# Editing a nanobody against an ABM domain-containing protein

The target, an ABM domain-containing protein from Gammaproteobacteria: MAILELVTFKLAAGISNTEFLAENEKLNNWVKSQPGFEYRALAQAEDGSWTDTVFWQNMENASAAQQSFGEEPSLQGMMKVIDMESVKVDHQQIHTMQAPA

The starting nanobody, numbered sequentially along its chain: QVQLVESGGGLVQPGGSLRLSCAASRSGKTFFFMGWYRQAPGKERESVASHFRGSGTKYADSVKGRFTISRDNAKNTVYLQMNSLKPEDTAVYYCTTFDFFWARMSWGQGTQVTVSS

This is the structural model for those sequences.
């Protein structure tokens, strides 16, 4: 069953969007090679908080990628730019999904 | 699940030193982030020091130059050397890491540090 992974977070104190987005490019490169990865959208709200939405083919793929993230050397810098206490992750079952024709 | 056990708290006079230890007792092989937070009575919990494997350390401004975080990766243990302690450093100190299996912060039980004459 396809999974929507919803991650919300704030940047660490003193971190600019530019600094964060530089680390995000490494995450983009890593995630697209993960088994079951389908789509990712990274967005920022008006209050400055971020939402990262990722589509996976199934929960096993999402869980494996999540654990692999914690061991990937190229993503070490990402943890320094994020307020880790603020991180919330939710995995939701996708019932329908539509794209333009 | 990650279990974190702090030790090394106690009562110390102003200007004294303490060294806190935190051992991660379980299974997650790599902890890219390990850190120390503290909470004084009536105040919000605040970050004190953080160790990011491969990416360095961060400190709260109020402790820079006085506190040093270090890590023994072979033992999954993080240390906080606290020098030149002040009464305002009095708090419960918590060790923490991010648990990628559950996608949440894991916290130790806390260790009390009291700086008083």
């Amino acid at each position: 069953m396809a999974i929507l992974e919803l991650v919300t977070f704030k940047l660490a104190a003193g971190i600019s969007n530019t600094e964060f987005l530089a680390e995000n490019e490494k995450l983009n490169n890593w995630v697209k090679s993960q088994p079951g990865f389908e789509y990712r959208a990274l967005a920022q709200a008006e209050d400055g908080s971020w939402t990262d939405t990722v589509f996976w083919q199934n929960m096993e793929n999402a869980s494996a990628a999540q654990q692999s993230f914690g061991e990937e050397p190229s993503l070490q810098g990402m943890m320094k730019v994020i307020d880790m206490e603020s991180v919330k992750v939710d995995h939701q079952q996708i019932h329908t999904m539509q794209a333009p024709a | 699940q990650v279990q974190l056990v702090e030790s090394g708290g106690g009562l110390v006079q102003p200007g004294g030193s303490l060294r806190l230890s935190c051992a991660a007792s379980r299974s997650g092989k790599t902890f890219f982030f390990m850190g120390w937070y503290r909470q004084a009575p009536g105040k919000e919990r605040e970050s004190v020091a953080s160790h990011f494997r491969g990416s360095g350390t961060k400190y709260a401004d109020s402790v820079k130059g006085r506190f040093t975080i270090s890590r023994d990766n072979a033992k999954n243990t993080v240390y906080l050397q606290m020098n030149s302690l002040k009464p305002e450093d009095t708090a419960v100190y918590y060790c923490t890491t991010f648990d990628f299996f559950w996608a949440r912060m894991s916290w130790g039980q806390g260790t009390q540090v009291t700086v008083s004459s």

All structures and binding outcomes here are computed predictions, not measurements.

## 1. Ser55Gly

Problem: What does Ser55Gly do in the nanobody's CDR2?

Solution: The variant ranks worse than the parent sequence, the best design so far. Ser55 makes a backbone hydrogen bond with target Lys80, and with glycine the binder has no reliable placement. Glycine could make the same bond, so added loop flexibility may be the cost.

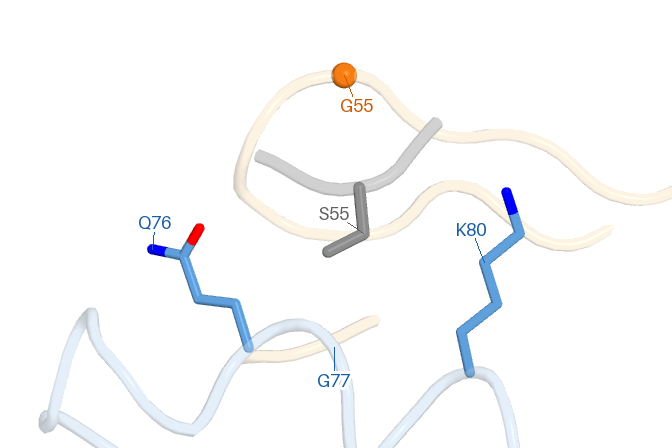
Ser55Gly overlaid on the parent's pose near target Gln76, Gly77 and Lys80, with the old side chain gray, the new orange and target residues blue. In every panel, a dashed line is a polar contact in that particular model; the discussion ignores those that don't recur across predictions.

## 2. Phe100Ile

Problem: How does Phe100Ile fare in CDR3?

Solution: It scores far below the parent sequence, with no dependable pose. Phe100 lies against target Phe69, Gly70 and Met79, and its backbone bonds to Gln66. Isoleucine is also hydrophobic, so the ring's size and flatness probably matter.

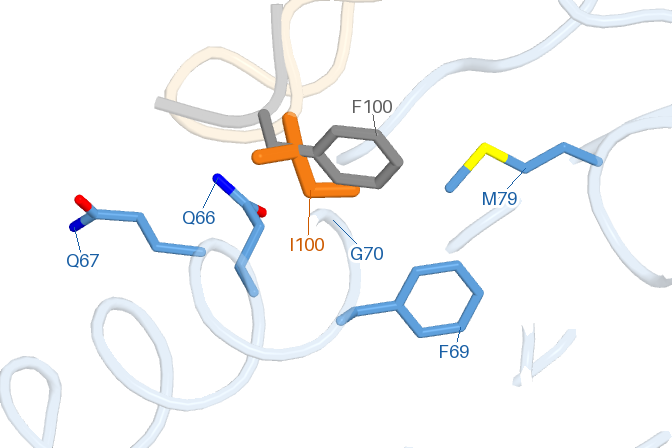
Phe100Ile overlaid on the parent's pose near target Phe69, Gly70 and Met79.

## 3. Thr30Asp, Phe100Arg, Phe101Glu

Problem: What follows from adding three charges with Thr30Asp, Phe100Arg and Phe101Glu?

Solution: They are expected to hurt greatly, and the pose becomes uncertain. In CDR1, Thr30 only grazes target Gly70 and Glu71, while CDR3's Phe101 touches Gln67 and bonds through its backbone to Gln66. Putting a charge on Phe100's nonpolar patch is a plausible cause, though the edits are not separated here.

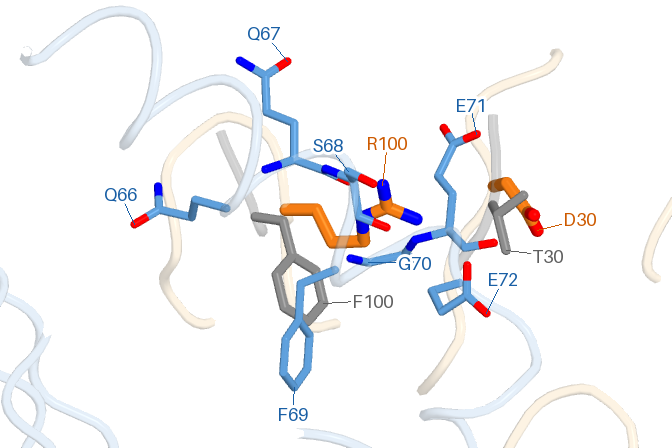
Phe100Arg and Thr30Asp overlaid on the parent's pose near target Phe69, Gly70 and Glu71.

## 4. Ala103Trp

Problem: What happens when Ala103Trp enlarges a CDR3 side chain?

Solution: The variant ranks far better and becomes the parent sequence. Alanine reaches only target Val89. Tryptophan covers Gln66, Phe69 and Val89 and hydrogen-bonds to the Gln66 backbone, apparently filling unused space with a ring that also offers a donor.

Elsewhere, binder Tyr37 gains contact with target Glu85, and binder Phe98 with Met79. The binder gives up Phe32's contact with Glu71 and Phe100's backbone bond to Gln66.

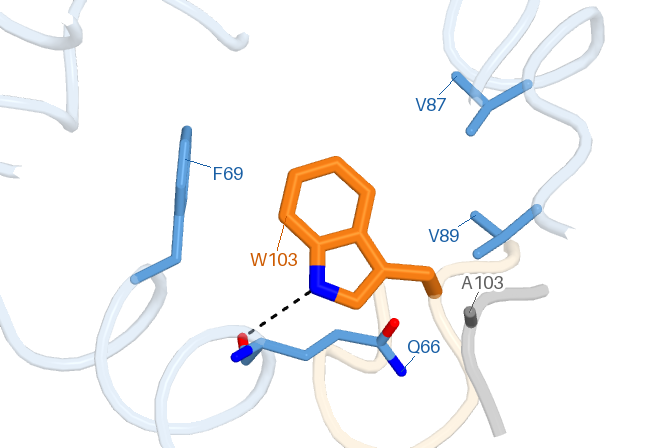
Ala103Trp beside target Gln66, Phe69, Val87 and Val89.

## 5. Phe100Arg

Problem: How does Phe100Arg behave alone?

Solution: It is a much poorer predicted binder, without a trustworthy pose. The ring's neighbors, target Phe69, Gly70 and Met79, offer no countercharge to arginine. Together with the isoleucine result, this suggests a need for both nonpolar character and the right shape.

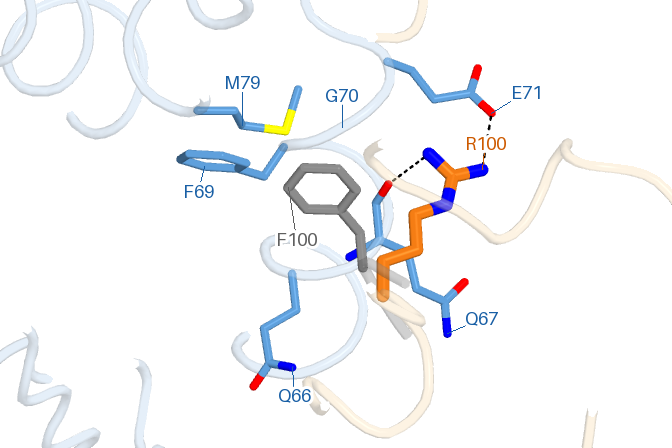
Phe100Arg near target Phe69, Gly70 and Met79.

## 6. Trp102Thr

Problem: What is the effect of Trp102Thr in CDR3?

Solution: It scores below the parent sequence. Trp102 just brushes target Gln66, threonine makes no lasting contact, and binder Phe32 regains Glu71. These small changes hardly explain the result, though the tryptophan may support the loop's shape.

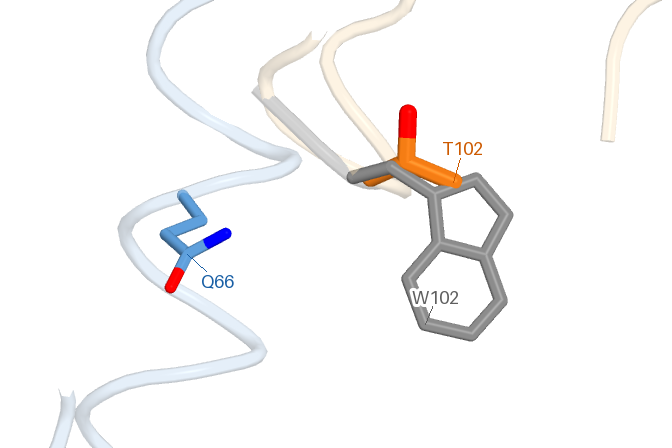
Trp102Thr beside target Gln66.

## 7. Phe101Glu

Problem: What does Phe101Glu do by itself?

Solution: It ranks about level with the parent sequence and is not kept. Glutamate loses the ring's contact with target Gln67 but preserves the backbone hydrogen bond to Gln66. This position seems to contribute mainly through its backbone.

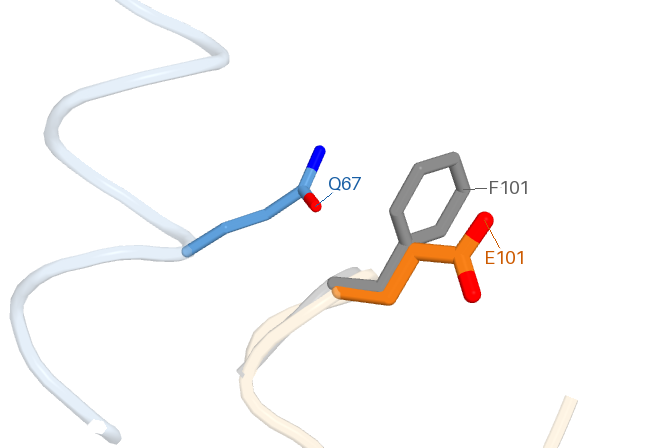
Phe101Glu beside target Gln67.

## 8. Phe32Asn, Phe98Ala, Phe100Thr

Problem: How do Phe32Asn, Phe98Ala and Phe100Thr fare together?

Solution: The variant ranks far worse, and its placement is unresolved. Phe32 in CDR1 meets target Gly70, Glu72, Gln76 and Met79, while Phe98 in CDR3 covers Met79, Met84 and Val87. All three rings touch Met79, so these smaller side chains probably strip away a shared hydrophobic cluster.

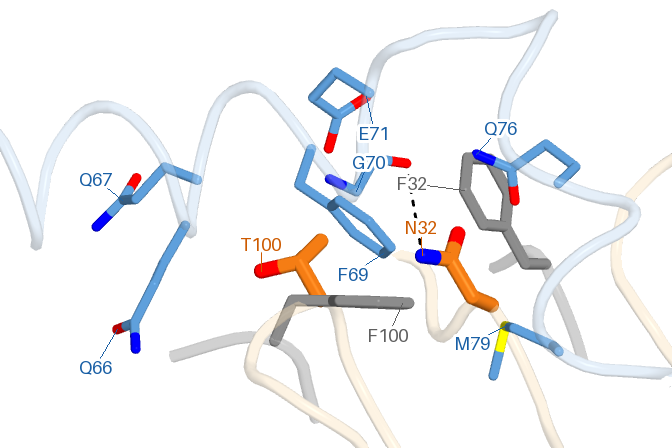
Phe32Asn and Phe100Thr near target Phe69, Gly70, Gln76 and Met79.

## 9. Phe33Asn, Phe52Lys, Phe101Gly

Problem: What comes of Phe33Asn, Phe52Lys and Phe101Gly, one in each CDR?

Solution: The combination is expected to hurt badly, and no clear pose emerges. Phe33 rests on target Met84, and Phe52 on Met79 and Lys80. Polar replacements likely suit the methionines poorly, and lysine may repel Lys80. Glycine could also loosen the backbone that bonds to target Gln66.

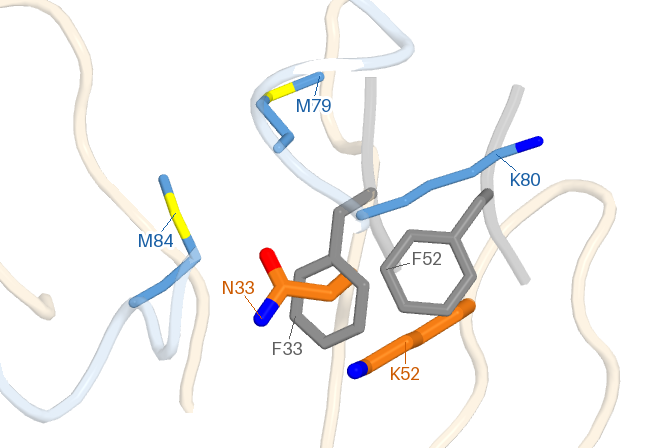
Phe52Lys and Phe33Asn near target Met79, Lys80 and Met84.

## 10. Phe32Leu, Phe100Gln, Trp103Arg

Problem: Where do Phe32Leu, Phe100Gln and Trp103Arg leave the design?

Solution: It scores far below the parent sequence and cannot be placed reliably. Both rings touching target Phe69 become polar side chains, which could account for the drop. Leucine's own effect beside target Met79 remains unknown.

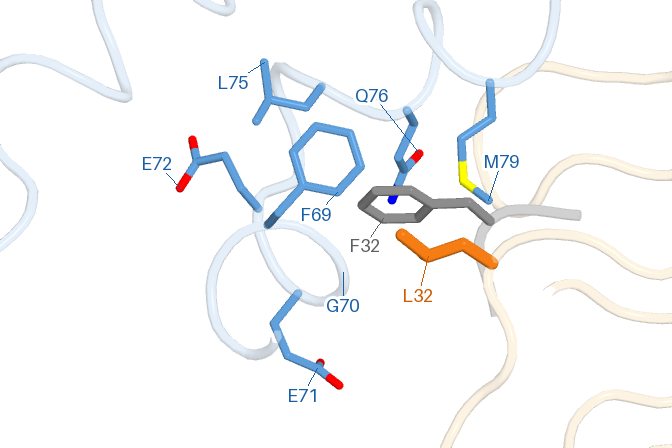
Phe32Leu near target Gly70, Glu72, Gln76 and Met79.

## 11. Phe52Val

Problem: What does Phe52Val change in CDR2?

Solution: It makes a far poorer predicted binder, with an uncertain pose. Valine stays hydrophobic but is probably too short to span target Met79 and Lys80 as the ring does.

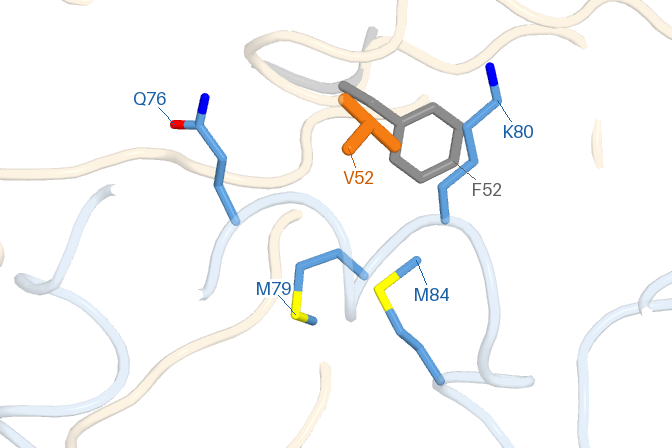
Phe52Val overlaid on the parent's pose near target Met79, Lys80 and Met84.

## 12. Phe52Trp, Arg53Leu, Phe100Ile

Problem: How does the hydrophobic trio Phe52Trp, Arg53Leu and Phe100Ile rank?

Solution: It ranks far worse, with no convincing pose. Tryptophan brings more bulk toward target Met79 and Lys80, and leucine replaces an arginine lying against Gln76. Phe100Ile was already very costly alone, so this says little about the two CDR2 edits.

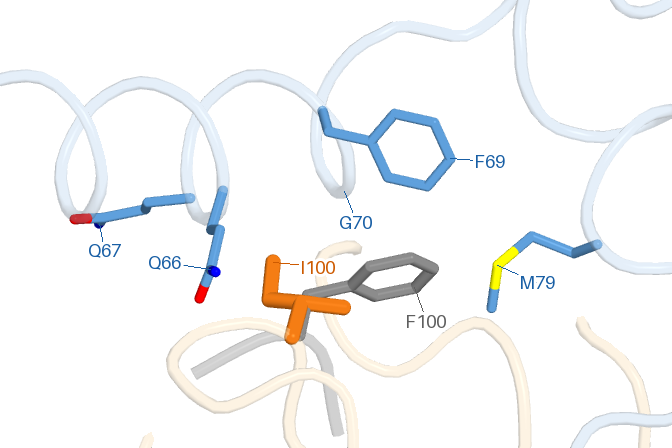
Phe100Ile near target Phe69, Gly70 and Met79.

## 13. Gly54Glu, Phe98Ile, Phe100Met

Problem: What is predicted for Gly54Glu, Phe98Ile and Phe100Met?

Solution: They are expected to hurt severely, leaving the pose in doubt. Gly54 in CDR2 only skims target Gln76, whereas both rings press against Met79. Their aliphatic replacements may fit that surface less well, although the new glutamate could share the blame.

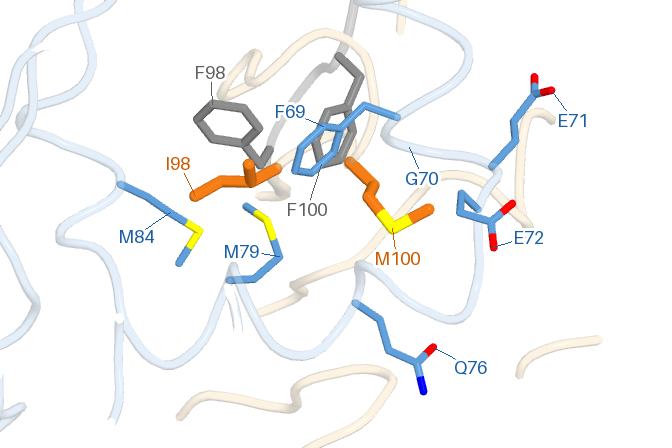
Phe100Met and Phe98Ile overlaid on the parent's pose near target Phe69, Met79 and Met84.

## 14. Phe33Leu

Problem: How does Phe33Leu fare in CDR1?

Solution: It scores far below the parent sequence. Leucine still touches target Met84, and binder Trp107 gains contact with Glu85, but binder Phe98 loses Met79. The contacts only partly explain so large a drop. Phe33 may also brace the neighboring rings.

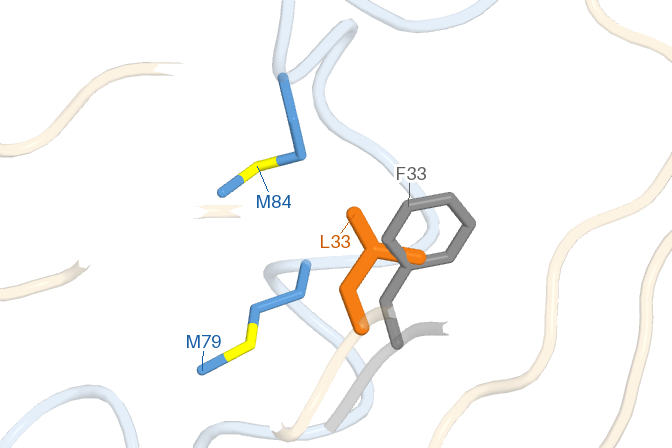
Phe33Leu beside target Met79 and Met84.

## 15. Phe33Ala

Problem: What about Phe33Ala at the same position?

Solution: This too is a much poorer predicted binder, now without a dependable pose. A methyl group can hardly replace a ring against target Met84. Since leucine also falls short, the site appears to favor an aromatic side chain.

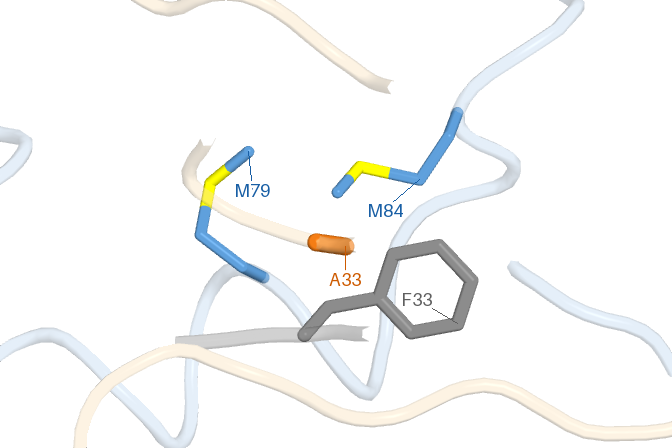
Phe33Ala near target Met79 and Met84.

## 16. Phe98Tyr, Phe100Leu, Phe101Gln

Problem: What results from Phe98Tyr, Phe100Leu and Phe101Gln, all in CDR3?

Solution: The variant ranks far worse, and its placement is unreliable. Tyrosine adds a hydroxyl near nonpolar target Met79, Met84 and Val87, while leucine removes the ring facing Phe69. Either seems a likelier cause than glutamine, since binder position 101 tolerates glutamate.

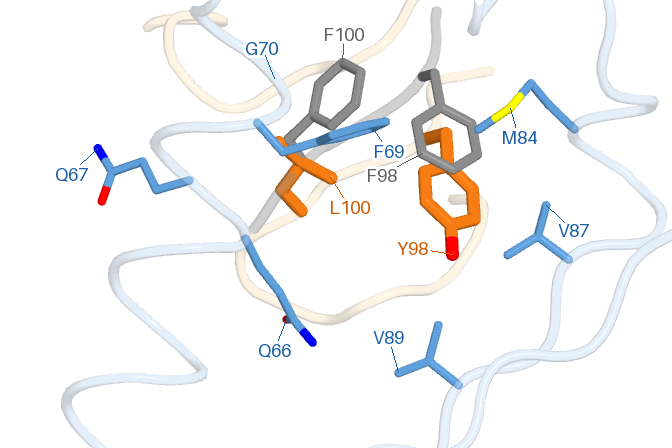
Phe100Leu and Phe98Tyr near target Phe69, Met84 and Val87.

## 17. Arg26Tyr, Phe32Met, Arg53Leu

Problem: What do Arg26Tyr, Phe32Met and Arg53Leu do across CDR1 and CDR2?

Solution: The variant scores above the parent sequence and takes its place. Met32 keeps the ring's contacts with target Gly70, Glu72, Gln76 and Met79 and adds Leu75, perhaps because its flexible chain reaches further in. Leu53 touches target Gln76 as arginine did, and neither residue at binder position 26 makes steady contact.

Binder Thr30 also gains hydrogen bonds to target Glu71, one through its backbone. No single edit can be given the credit.

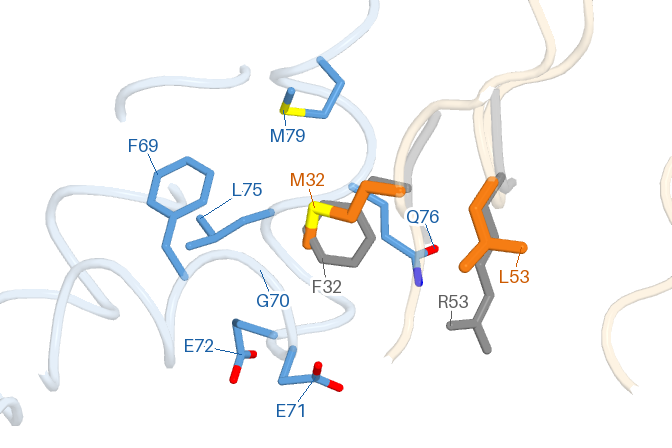
Phe32Met and Arg53Leu near target Glu72, Leu75, Gln76 and Met79.

## 18. Phe33Ala, Phe100Arg, Phe101Glu

Problem: How do Phe33Ala, Phe100Arg and Phe101Glu act on the new parent sequence?

Solution: They are expected to hurt greatly, and the pose is again unclear. The rings facing target Met84 and Phe69 both disappear. The first two edits were each very costly alone, making them likelier causes than Phe101Glu.

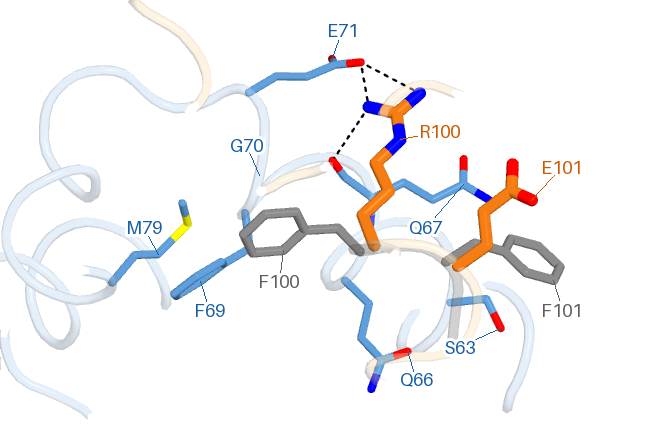
Phe100Arg and Phe101Glu near target Gln66, Gln67, Phe69 and Met79.

## 19. Phe33Ala, Gly54Leu, Gly56Ser

Problem: What happens when Phe33Ala accompanies Gly54Leu and Gly56Ser in CDR2?

Solution: The variant ranks far worse, and the binder shifts. Leu54 reaches target Glu71, Pro73 and Gln76, and binder Leu53 gains Gly70 and Glu71. Binder Ser56, previously a glycine with no steady contact, hydrogen-bonds to target Lys80, as does the Thr57 backbone.

However, Ala33 loses target Met84, Met32 loses Gly70, and Thr30 loses its bonds to Glu71. The new CDR2 contacts apparently cannot offset these CDR1 losses.

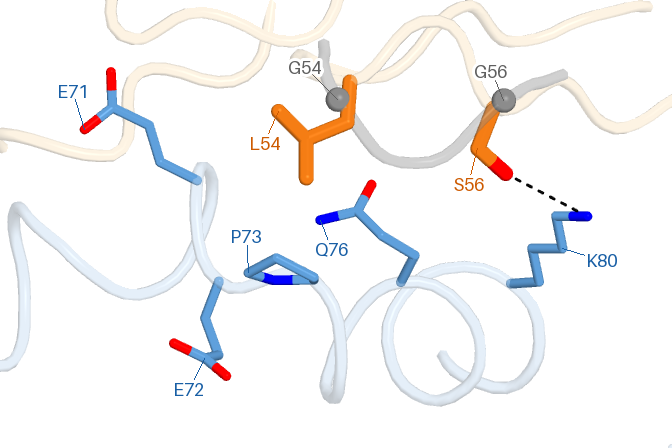
Gly54Leu and Gly56Ser near target Glu71, Pro73, Gln76 and Lys80, with the old binder overlaid on the new pose.

## What this target wants

The best design is variant 17, which carries Arg26Tyr, Phe32Met, Arg53Leu and Ala103Trp. It ranks far better than the start and has a confidently predicted interface.

Its sequence: QVQLVESGGGLVQPGGSLRLSCAASYSGKTFMFMGWYRQAPGKERESVASHFLGSGTKYADSVKGRFTISRDNAKNTVYLQMNSLKPEDTAVYYCTTFDFFWWRMSWGQGTQVTVSS

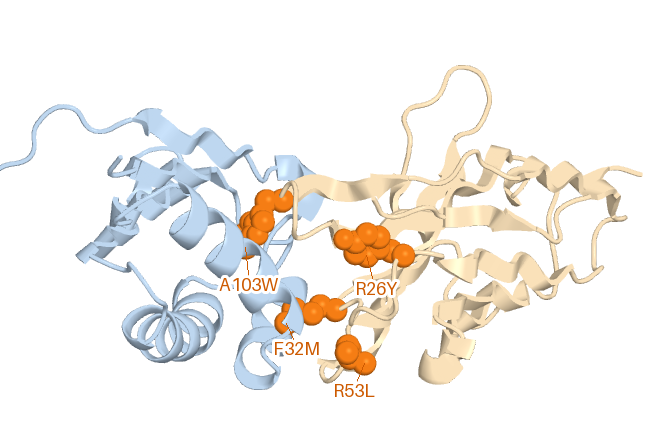
The final complex, with the target pale blue, the binder pale orange and the side chains that differ from the start as orange spheres.

The predictions favor an aromatic cluster over target Phe69, Met79 and Met84. Single edits support keeping phenylalanine at binder positions 33, 52 and 100, while the evidence for Phe98 comes only from combinations. The largest gain comes from tryptophan at 103, which covers target Phe69 and Val89 and bonds to the Gln66 backbone. Methionine suits position 32, at least alongside Tyr26 and Leu53.

Polar contacts surround this core in the final model. Binder Thr30 bonds to target Glu71, the Ser55 backbone to Lys80 and the Phe101 backbone to Gln66, while framework Tyr37 and Arg45 meet Glu85 with a hydrogen bond and a salt bridge. Position 101 tolerates a charge, but the predictions disfavor one at 100. They also disfavor shrinking the core rings at 33, 52 and 100, even to other hydrophobic residues, as well as glycine at 55 and threonine in place of Trp102.